# Mutating a minibinder against a Bacillaceae C1q domain-containing protein

The target is a C1q domain-containing protein from Bacillaceae, and the sequence may cover just one domain: MSSKFSKHPNHCWMPCAFPIPEPPKPEIQSAFRAVRNATNPNITIPANTSIQVLYPNEQYDLRNEYNTLTSTFIPATKGVYSIIASVEFIVTPPPTTPTDYRVLISILVNNIAVAIDNDFFNTRLGNNNIASVSTNIQLNAGDQVQIFVTSTIAGSIDSDPSSTHFEATRFPSPTI

The starting design is a 63-residue minibinder: VIEITDNSSLAEFMAASAKSAEVPIRFVPAPDNEGGMSGDELMDLQIRFMKRAAAVRERERRQ

In silico complex, binder last:
């Protein structure tokens, strides 16, 4: 009577199979850049008034995550994002004497400021200055990211892509 | 939405914000500005609000 009980060997003296490495998963390519340019009128800002900065001209948006109508970045995927924003502010009307003023630029995620910059300027050397802010932050899918500005003096936002822009890029990061 | 223009509206904000980071807040200049805050005081208050709201949200996220 032959034995057929060796259906489950307890040891494999050779590897039962060499695992084939899983091919690298494609990285999620999430990035956008939006600007104000010559097709956009300058935005008037009253003194001490917090407003959302509108960046209606999209230069690229790799995953269609930027809503140009609301100037809102809405990531489709959880991850760590680099976020950069900048505005050029022009004191309007030009003051007759050198005047100190402040510009506060903020990155808001779901109406909570996650990064701010408070710049102190004087009009002696010019009526226009650039304020910028950047951060790296983990975002959830569906988060709403917007840029806000406040100035202590009345003025306007200049429509120049080199100085008034909003962008984000996703780092390689967990999706859950 | 709580608009912060003077010390009374600040007290209202402090009471509301103790309960939730989701209290919407707008900063607006005082219309007449007699006895109101200066531009620098308003901006300093706005910065304090933003930092407080962020701290409350972080506490809620940890809970």
């Amino acid at each position: 009577m032959s034995s057929k009980f060796s259906k489950h060997p307890n040891h494999c003296w050779m590897p039962c199979a060499f695992p084939i490495p899983e091919p690298p998963k494609p990285e999620i390519q999430s990035a956008f850049r939006a600007v104000r340019n010559a097709t956009n009128p300058n935005i008037t800002i009253p003194a001490n008034t917090s407003i959302q900065v509108l960046y209606p001209n999209e230069q690229y948006d790799l995953r269609n995550e930027y809503n140009t109508l609301t100037s809102t970045f809405i990531p489709a995927t959880k991850g760590v994002y680099s976020i950069i924003a900048s505005v050029e502010f022009i004191v309007t009307p030009p003051p007759t004497t050198p005047t100190d003023y402040r510009v506060l630029i903020s990155i808001l995620v779901n109406n909570i400021a996650v990064a701010i910059d408070n710049d102190f300027f004087n009009t002696r050397l010019g009526n226009n200055n650039i304020a910028s802010v950047s951060t790296n932050i983990q975002l959830n899918a569906g988060d709403q990211v917007q840029i806000f500005v406040t100035s202590t003096i009345a003025g306007s936002i200049d429509s120049d892509p080199s100085s008034t822009h909003f962008e984000a890029t996703r780092f390689p990061s967990p999706t859950i | 939405v709580i608009e912060i223009t003077d010390n009374s509206s600040l007290a209202e904000f402090m009471a509301a914000s103790a309960k939730s980071a989701e209290v919407p807040i707008r900063f607006v200049p005082a219309p007449d500005n007699e006895g109101g805050m200066s531009g620098d005081e308003l901006m300093d208050l706005q910065i304090r609000f933003m930092k407080r709201a962020a701290a409350v949200r972080e506490r809620e996220r940890r809970q």

The site lies mostly on the target's strands, with the binder's second helix resting against them. Binder Met43, Gln46 and Ile47 gather around target Leu104, while binder Asp40 and Asp44 form salt bridges with target Arg102. Binder Pro29, Gly39 and Leu42 meet Asn48 in a target loop.

All structures and outcomes here are computed, so experiments could tell a different story. Each variant is made from the running best and compared with it.

## Asn7 to Arg and Ala18 to Pro

Predicted binding is essentially unchanged. Neither binder position, 7 in a loop or 18 in the first helix, holds a lasting target contact before or after. Binder Arg26 picks up a contact with target Thr49, but the starting design remains the running best.

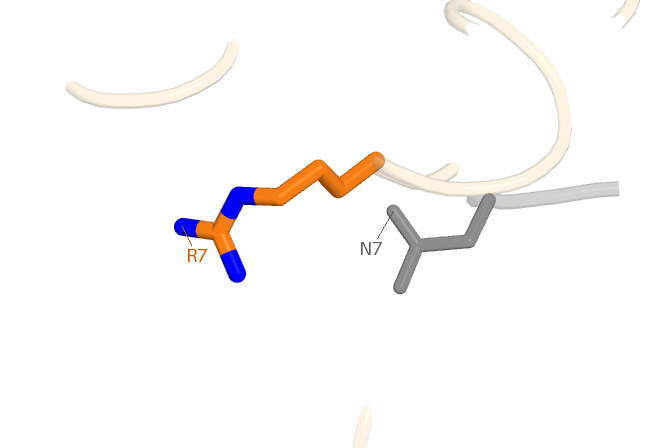
Asn7 to Arg, with the old side chain gray and the new one orange; target residues, blue in close-ups, are too distant to appear. Throughout, dashed lines are the polar contacts of just the one model drawn; the discussion ignores those that don't recur across predictions.

## Ile47 to Leu

This mutation is expected to hurt. Binder Ile47 sits against target Leu104, Ile116 and Asn118, and with leucine the binder cannot be placed reliably. Both side chains are hydrophobic and equal in size, so the patch probably prefers isoleucine's shape, which branches closer to the backbone.

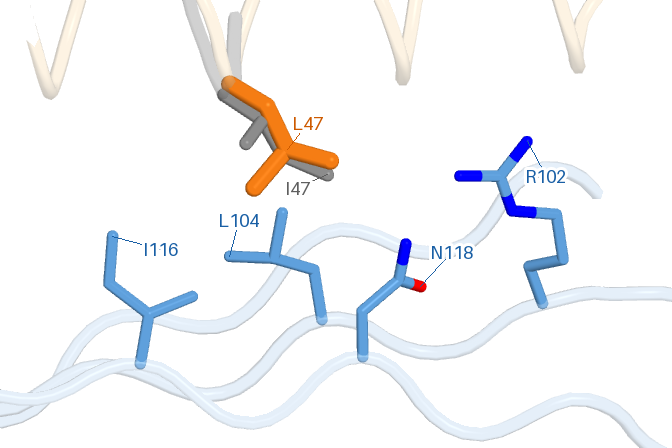
Ile47 to Leu beside target Arg102, Leu104, Ile116 and Asn118.

## Lys19 to Val

Predicted binding stays about level. Neither lysine nor valine at this first-helix position engages the target consistently, which may be why removing the charge matters little. The mutation is not kept.

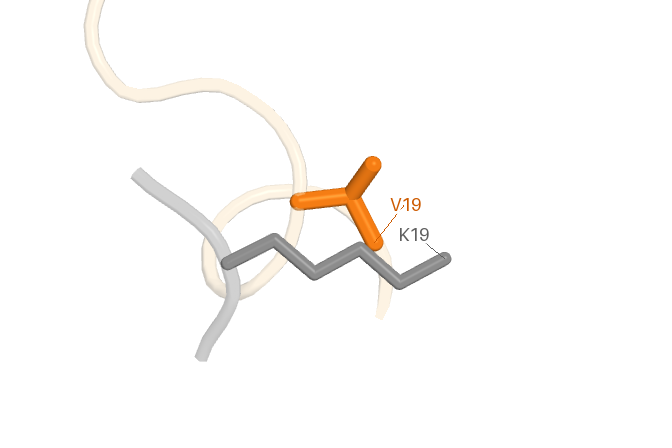
Lys19 to Val, with the old binder overlaid on the new pose and no target residue nearby.

## Phe27 to Ser

Serine here gives weaker predicted binding. Phe27, in the binder's second strand, only grazes target Asn48, Thr49 and Ser50, yet the variant has no dependable docking arrangement. The ring may help support the binder's own structure, a job too big for a small polar side chain.

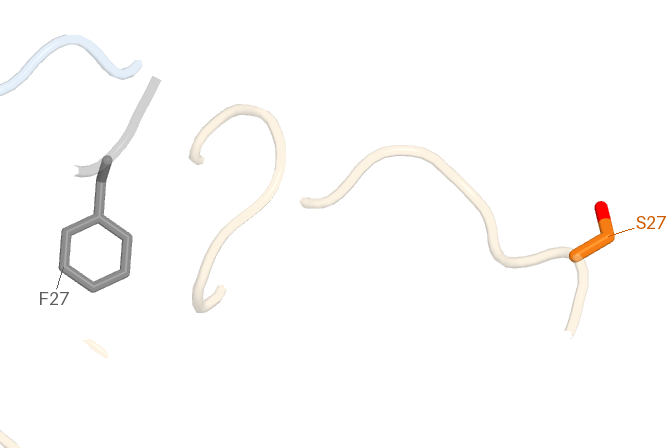
Phe27 to Ser, overlaid on the earlier pose, with no target residue in range.

## Pro29 to Leu and Gly39 to His

Together these reduce predicted binding. Binder loop residue Pro29 rests on target Asn48, which also hydrogen bonds to the backbone of binder Gly39 in the second helix. The variant's placement is uncertain. Histidine could crowd a close approach that glycine allows, although the two mutations are not separated.

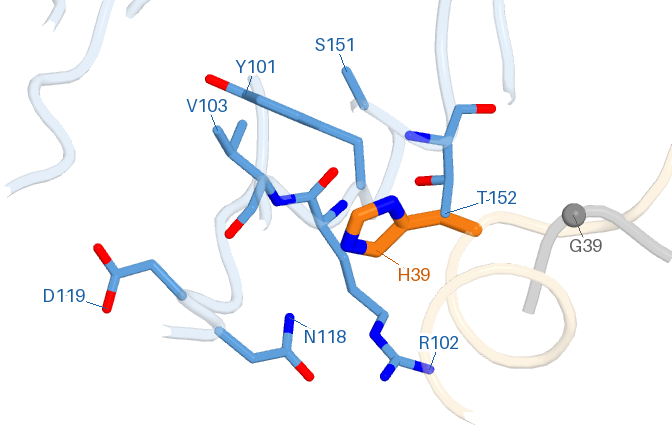
Gly39 to His, overlaid on the earlier pose, near target residues including Arg102, Asn118 and Thr152.

## Met43 to Tyr

Predicted binding is weaker with tyrosine. Binder Met43 nestles among target Arg102, Leu104, Thr150, Ser151 and Thr152, and no convincing complex emerges after the swap. A flexible methionine can follow this surface in a way that a broad, rigid ring probably cannot.

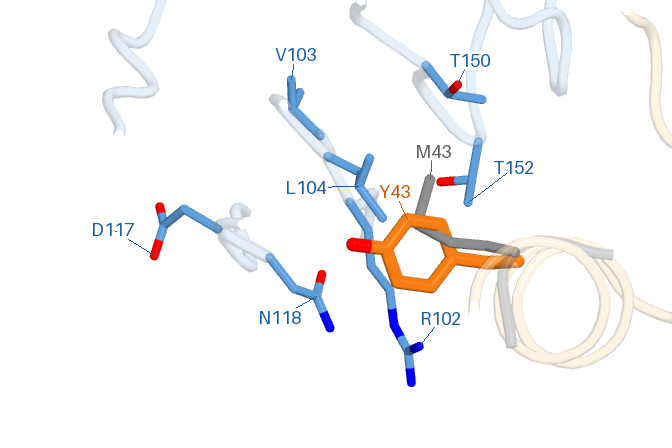
Met43 to Tyr among target residues including Arg102, Leu104, Thr150 and Thr152.

## Asp6 to Glu and Arg52 to Met

Predicted binding is improved, and this pair becomes the running best. Neither binder position, 6 in a loop or 52 in the second helix, has a stable target contact in either form.

The differences appear elsewhere. Binder Ser20 gains a backbone hydrogen bond to target Asn111, binder Pro24 settles against the same asparagine, and binder Arg26 bonds to the backbone of target Ser50. Meanwhile, binder Ile47 loses touch with target Ile116. The effect looks indirect, and neither mutation can be credited alone.

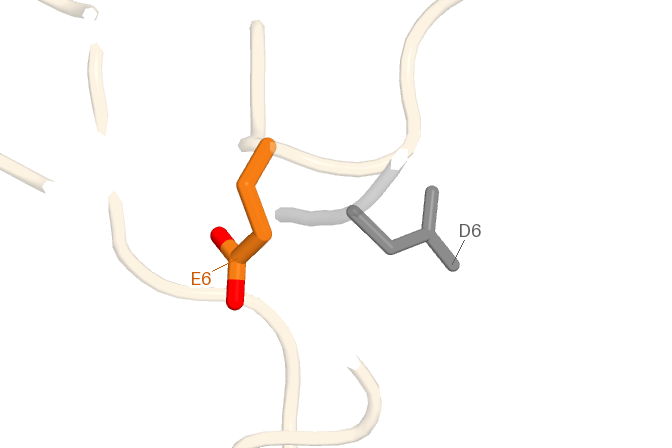
Asp6 to Glu, with no target residue close enough to show.

## Arg26 to Lys and Gly39 to Ile

This pair is expected to hurt badly. In the running best, binder Arg26 bonds to the backbone of target Ser50, and the backbone of binder Gly39 to target Asn48. The variant finds no reliable position. Lysine keeps the charge with less reach, while isoleucine adds bulk where glycine has none, so crowding at 39 is again plausible but unproven.

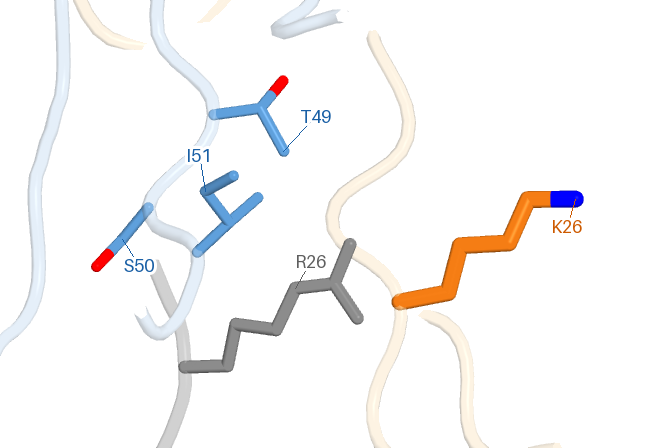
Arg26 to Lys, overlaid on the earlier pose, beside target Thr49, Ser50 and Ile51.

## Arg26 to Tyr and Asp40 to Ala

Predicted binding is sharply reduced, with no trustworthy arrangement of the complex. Tyrosine replaces the binder arginine that reaches target Ser50, and alanine cannot make binder Asp40's salt bridge to target Arg102. Losing that charge pairing is a reasonable suspect, though either mutation could contribute.

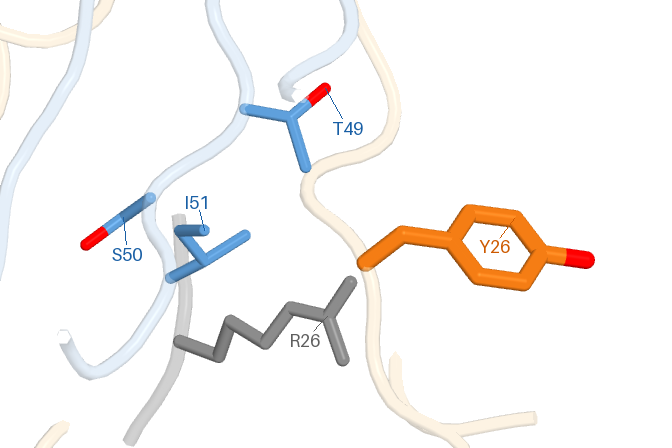
Arg26 to Tyr, overlaid on the earlier pose, beside target Thr49, Ser50 and Ile51.

## Phe27 to His and Pro29 to Ser

The variant has weaker predicted binding. In the running best, binder Phe27 pairs backbone to backbone with target Ser50, and binder Pro29 lies against target Asn48 and Thr49. Neither replacement holds a contact, and the binder shifts, losing the links made by its Ser20, Pro24 and Arg26. These more polar residues may position the strand and loop less well.

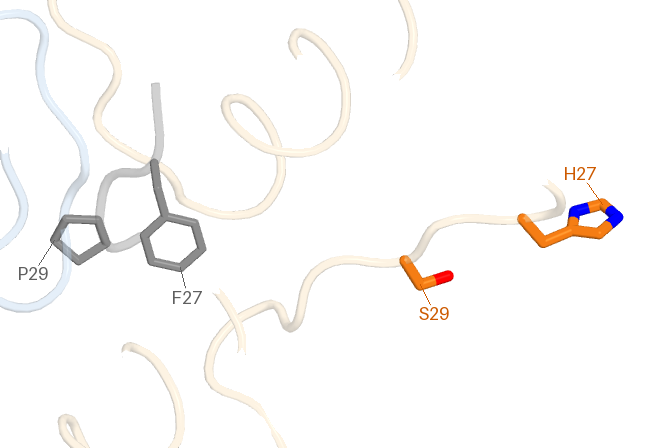
Phe27 to His and Pro29 to Ser, with the old binder overlaid on the new pose and no target residue nearby.

## Pro29 to Lys

There is little change in predicted binding, and proline stays. Binder Lys29 trades proline's packing against target Asn48 and Thr49 for a bond between its backbone and that of Asn48. Binder Arg26 also loses its bond to target Ser50. Proline thus seems dispensable, which casts suspicion on the mutations at 27 and 39 in the earlier Pro29 pairs.

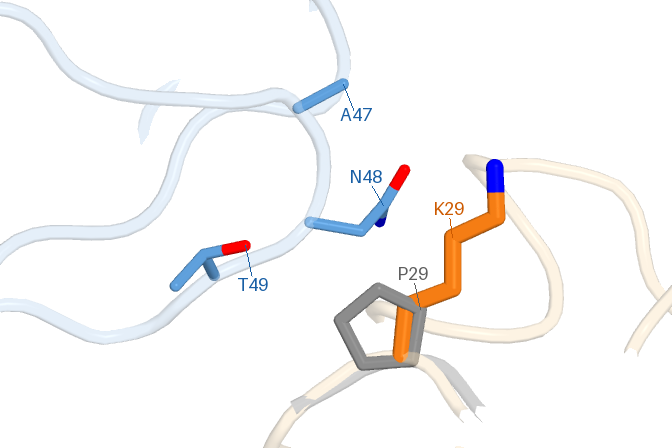
Pro29 to Lys beside target Ala47, Asn48 and Thr49.

## Pro24 to Thr

Predicted binding is much stronger, making this the running best. Binder loop residue 24 leaves target Asn111 and now just brushes target Thr49 and Ser50.

The larger change is in the adjoining strand. Binder Ile25 takes over backbone pairing with target Ser50 from binder Phe27, which now pairs with target Asn48, and binder Arg26 lets go of Ser50. Binder Ser20 moves from target Asn111 to Phe148, while binder Ser17 bonds to the Asn111 backbone. Proline restricts backbone angles, so replacing it plausibly frees the strand to take a better register.

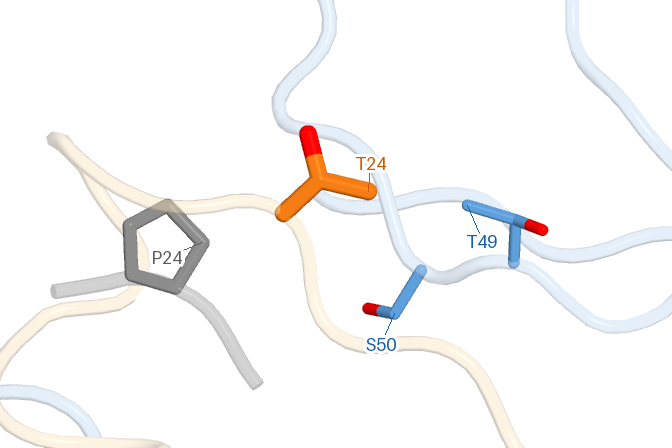
Pro24 to Thr near target Thr49 and Ser50, with the old binder overlaid on the new pose.

## Ala21 to Val and Gln46 to Ser

These mutations greatly reduce predicted binding and leave the docking uncertain. Binder loop residue Ala21 only skims target Gln52 and Gln146, whereas binder Gln46 lies against target Leu104 and Thr150 and hydrogen bonds to the latter. Serine is probably too short for both jobs, though valine's added bulk may also matter.

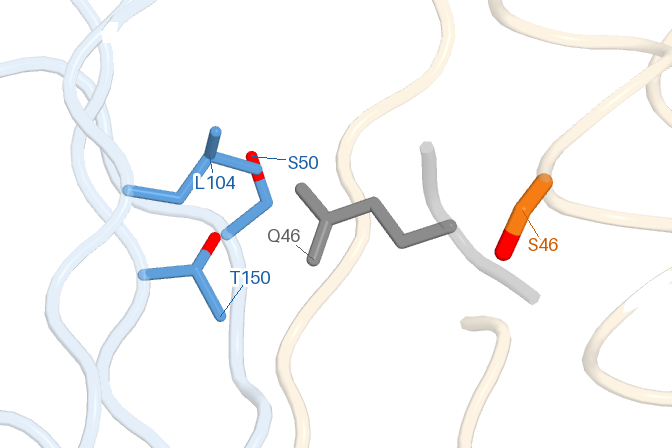
Gln46 to Ser, overlaid on the earlier pose, with target Ser50, Leu104 and Thr150.

## Met14 to Trp and Ile25 to His

Predicted binding is far weaker. Met14, in the binder's first helix, lightly touches target Ile112, and binder Ile25 pairs with target Ser50. The variant cannot be placed with confidence. Tryptophan may be too large, or histidine may support the strand less well than isoleucine.

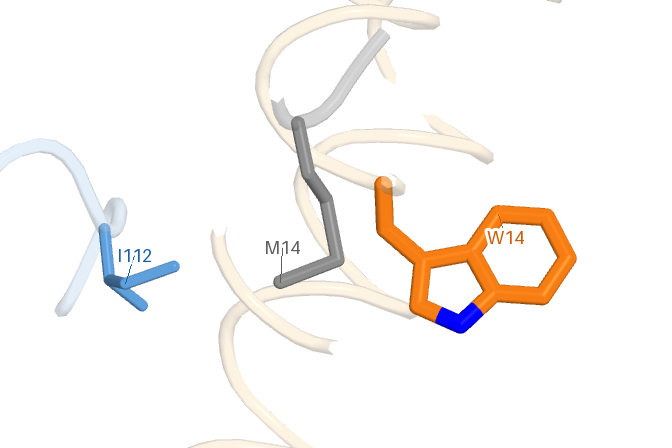
Met14 to Trp, overlaid on the earlier pose, near target Ile112.

## Glu6 to Asp and Met52 to Arg

Undoing the earlier pair is expected to hurt considerably. Both positions still lack lasting target contacts, yet binder Ser17, Ser20 and Ile25 lose their holds on target Asn111, Phe148 and Ser50, respectively. The arrangement gained with Thr24 apparently depends on Glu6, Met52 or both, for reasons the contacts do not reveal.

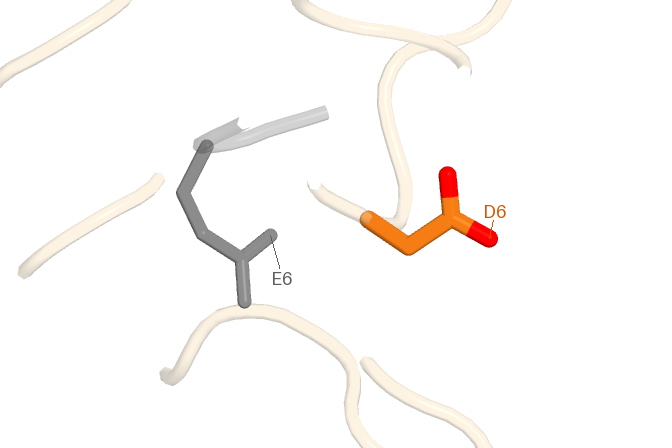
Glu6 to Asp, with the old binder overlaid on the new pose and no target residue nearby.

## Ile25 to Leu

Predicted binding is effectively unchanged, so isoleucine stays. Leucine preserves the bond to target Ser50, as is reasonable for a main-chain interaction and a similar hydrophobic side chain. Binder Thr24 gains packing against target Thr49, and binder Asp40 a backbone hydrogen bond to target Arg102, without evident benefit.

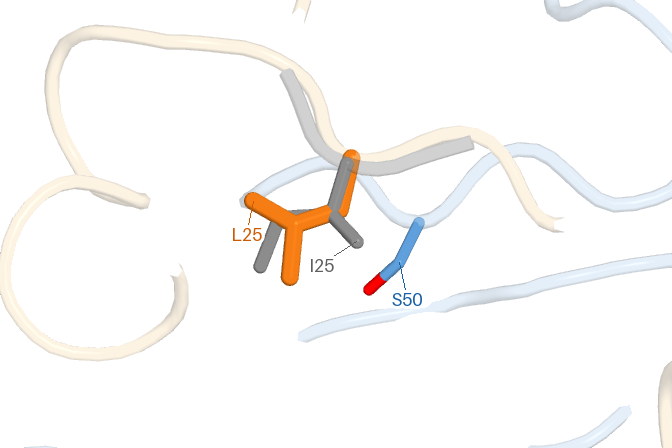
Ile25 to Leu beside target Ser50.

## Ala18 to Asn and Phe27 to Tyr

This variant's predicted binding is much weaker. Binder Ala18 grazes target Asn111, while binder Phe27 both pairs with and leans on target Asn48. Neither replacement keeps a contact, and the links from binder Ser17, Ser20 and Ile25 vanish, although binder Ile47 regains target Ile116. Tyrosine's hydroxyl may be unwelcome, consistent with the other polar replacements at 27, but Asn18 could share the blame.

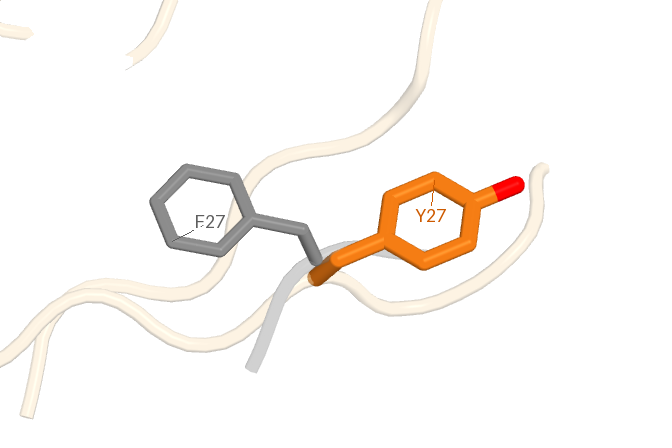
Phe27 to Tyr, with the old binder overlaid on the new pose and no target residue nearby.

## Leu42 to Asn

Predicted binding is greatly reduced. Asparagine in the binder's second helix still touches target Asn48, but binder Phe27 loses its packing there and binder Gly39 its hydrogen bond. Binder Met50 replaces Gln46 against target Leu104, and binder Ile47 regains target Ile116. Leucine's hydrophobic bulk probably keeps helix and strand aligned around Asn48.

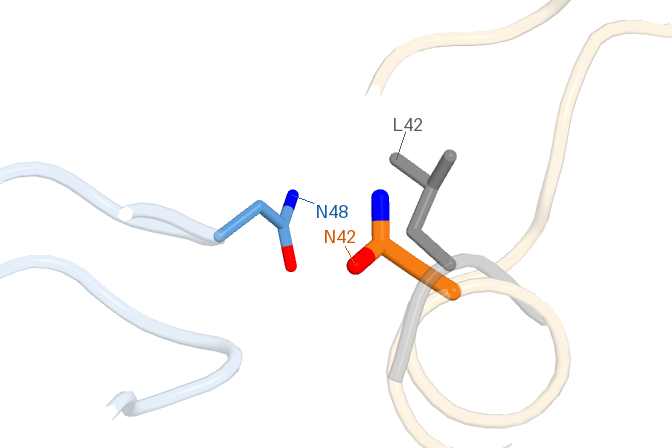
Leu42 to Asn beside target Asn48.

## The final design: Asp6 to Glu, Pro24 to Thr and Arg52 to Met

The overall best carries these three mutations, with a confidently modelled interface and much stronger predicted binding than the start: VIEITENSSLAEFMAASAKSAEVTIRFVPAPDNEGGMSGDELMDLQIRFMKMAAAVRERERRQ

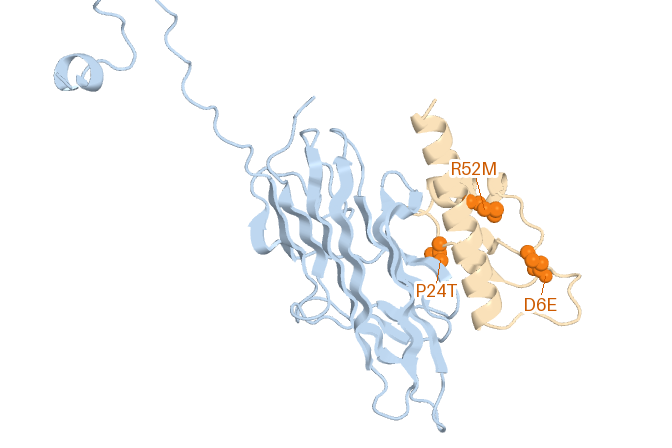
The final complex, with the target pale blue, the binder pale orange and the mutated side chains Glu6, Thr24 and Met52 as orange spheres.

## What this target wants from a binder

The predictions favor a helix that fits closely around target Leu104, with flexible Met43, branched Ile47 and a Gln46 long enough to hydrogen bond to target Thr150. Acidic residues at binder 40 and 44 complement target Arg102, while binder Met50 and Arg57 extend the packing to target Ala113 and Ile112.

They also favor a strand whose backbone pairs with target Ser50 and Asn48, with isoleucine or leucine at binder 25 and phenylalanine at 27, backed by small Gly39 and hydrophobic Leu42. Threonine is preferred to proline at 24, and binder Ser17 and Ser20 then reach target Asn111 and Phe148. Glu6 and Met52 are best kept together, despite making no lasting target contact.

The changes to avoid, by these predictions, are polar residues at binder 27 or 42, tyrosine at 43 and even leucine at 47. Bulk at 39 and shorter side chains at 40 or 46 also look risky, although that evidence comes only from paired mutations.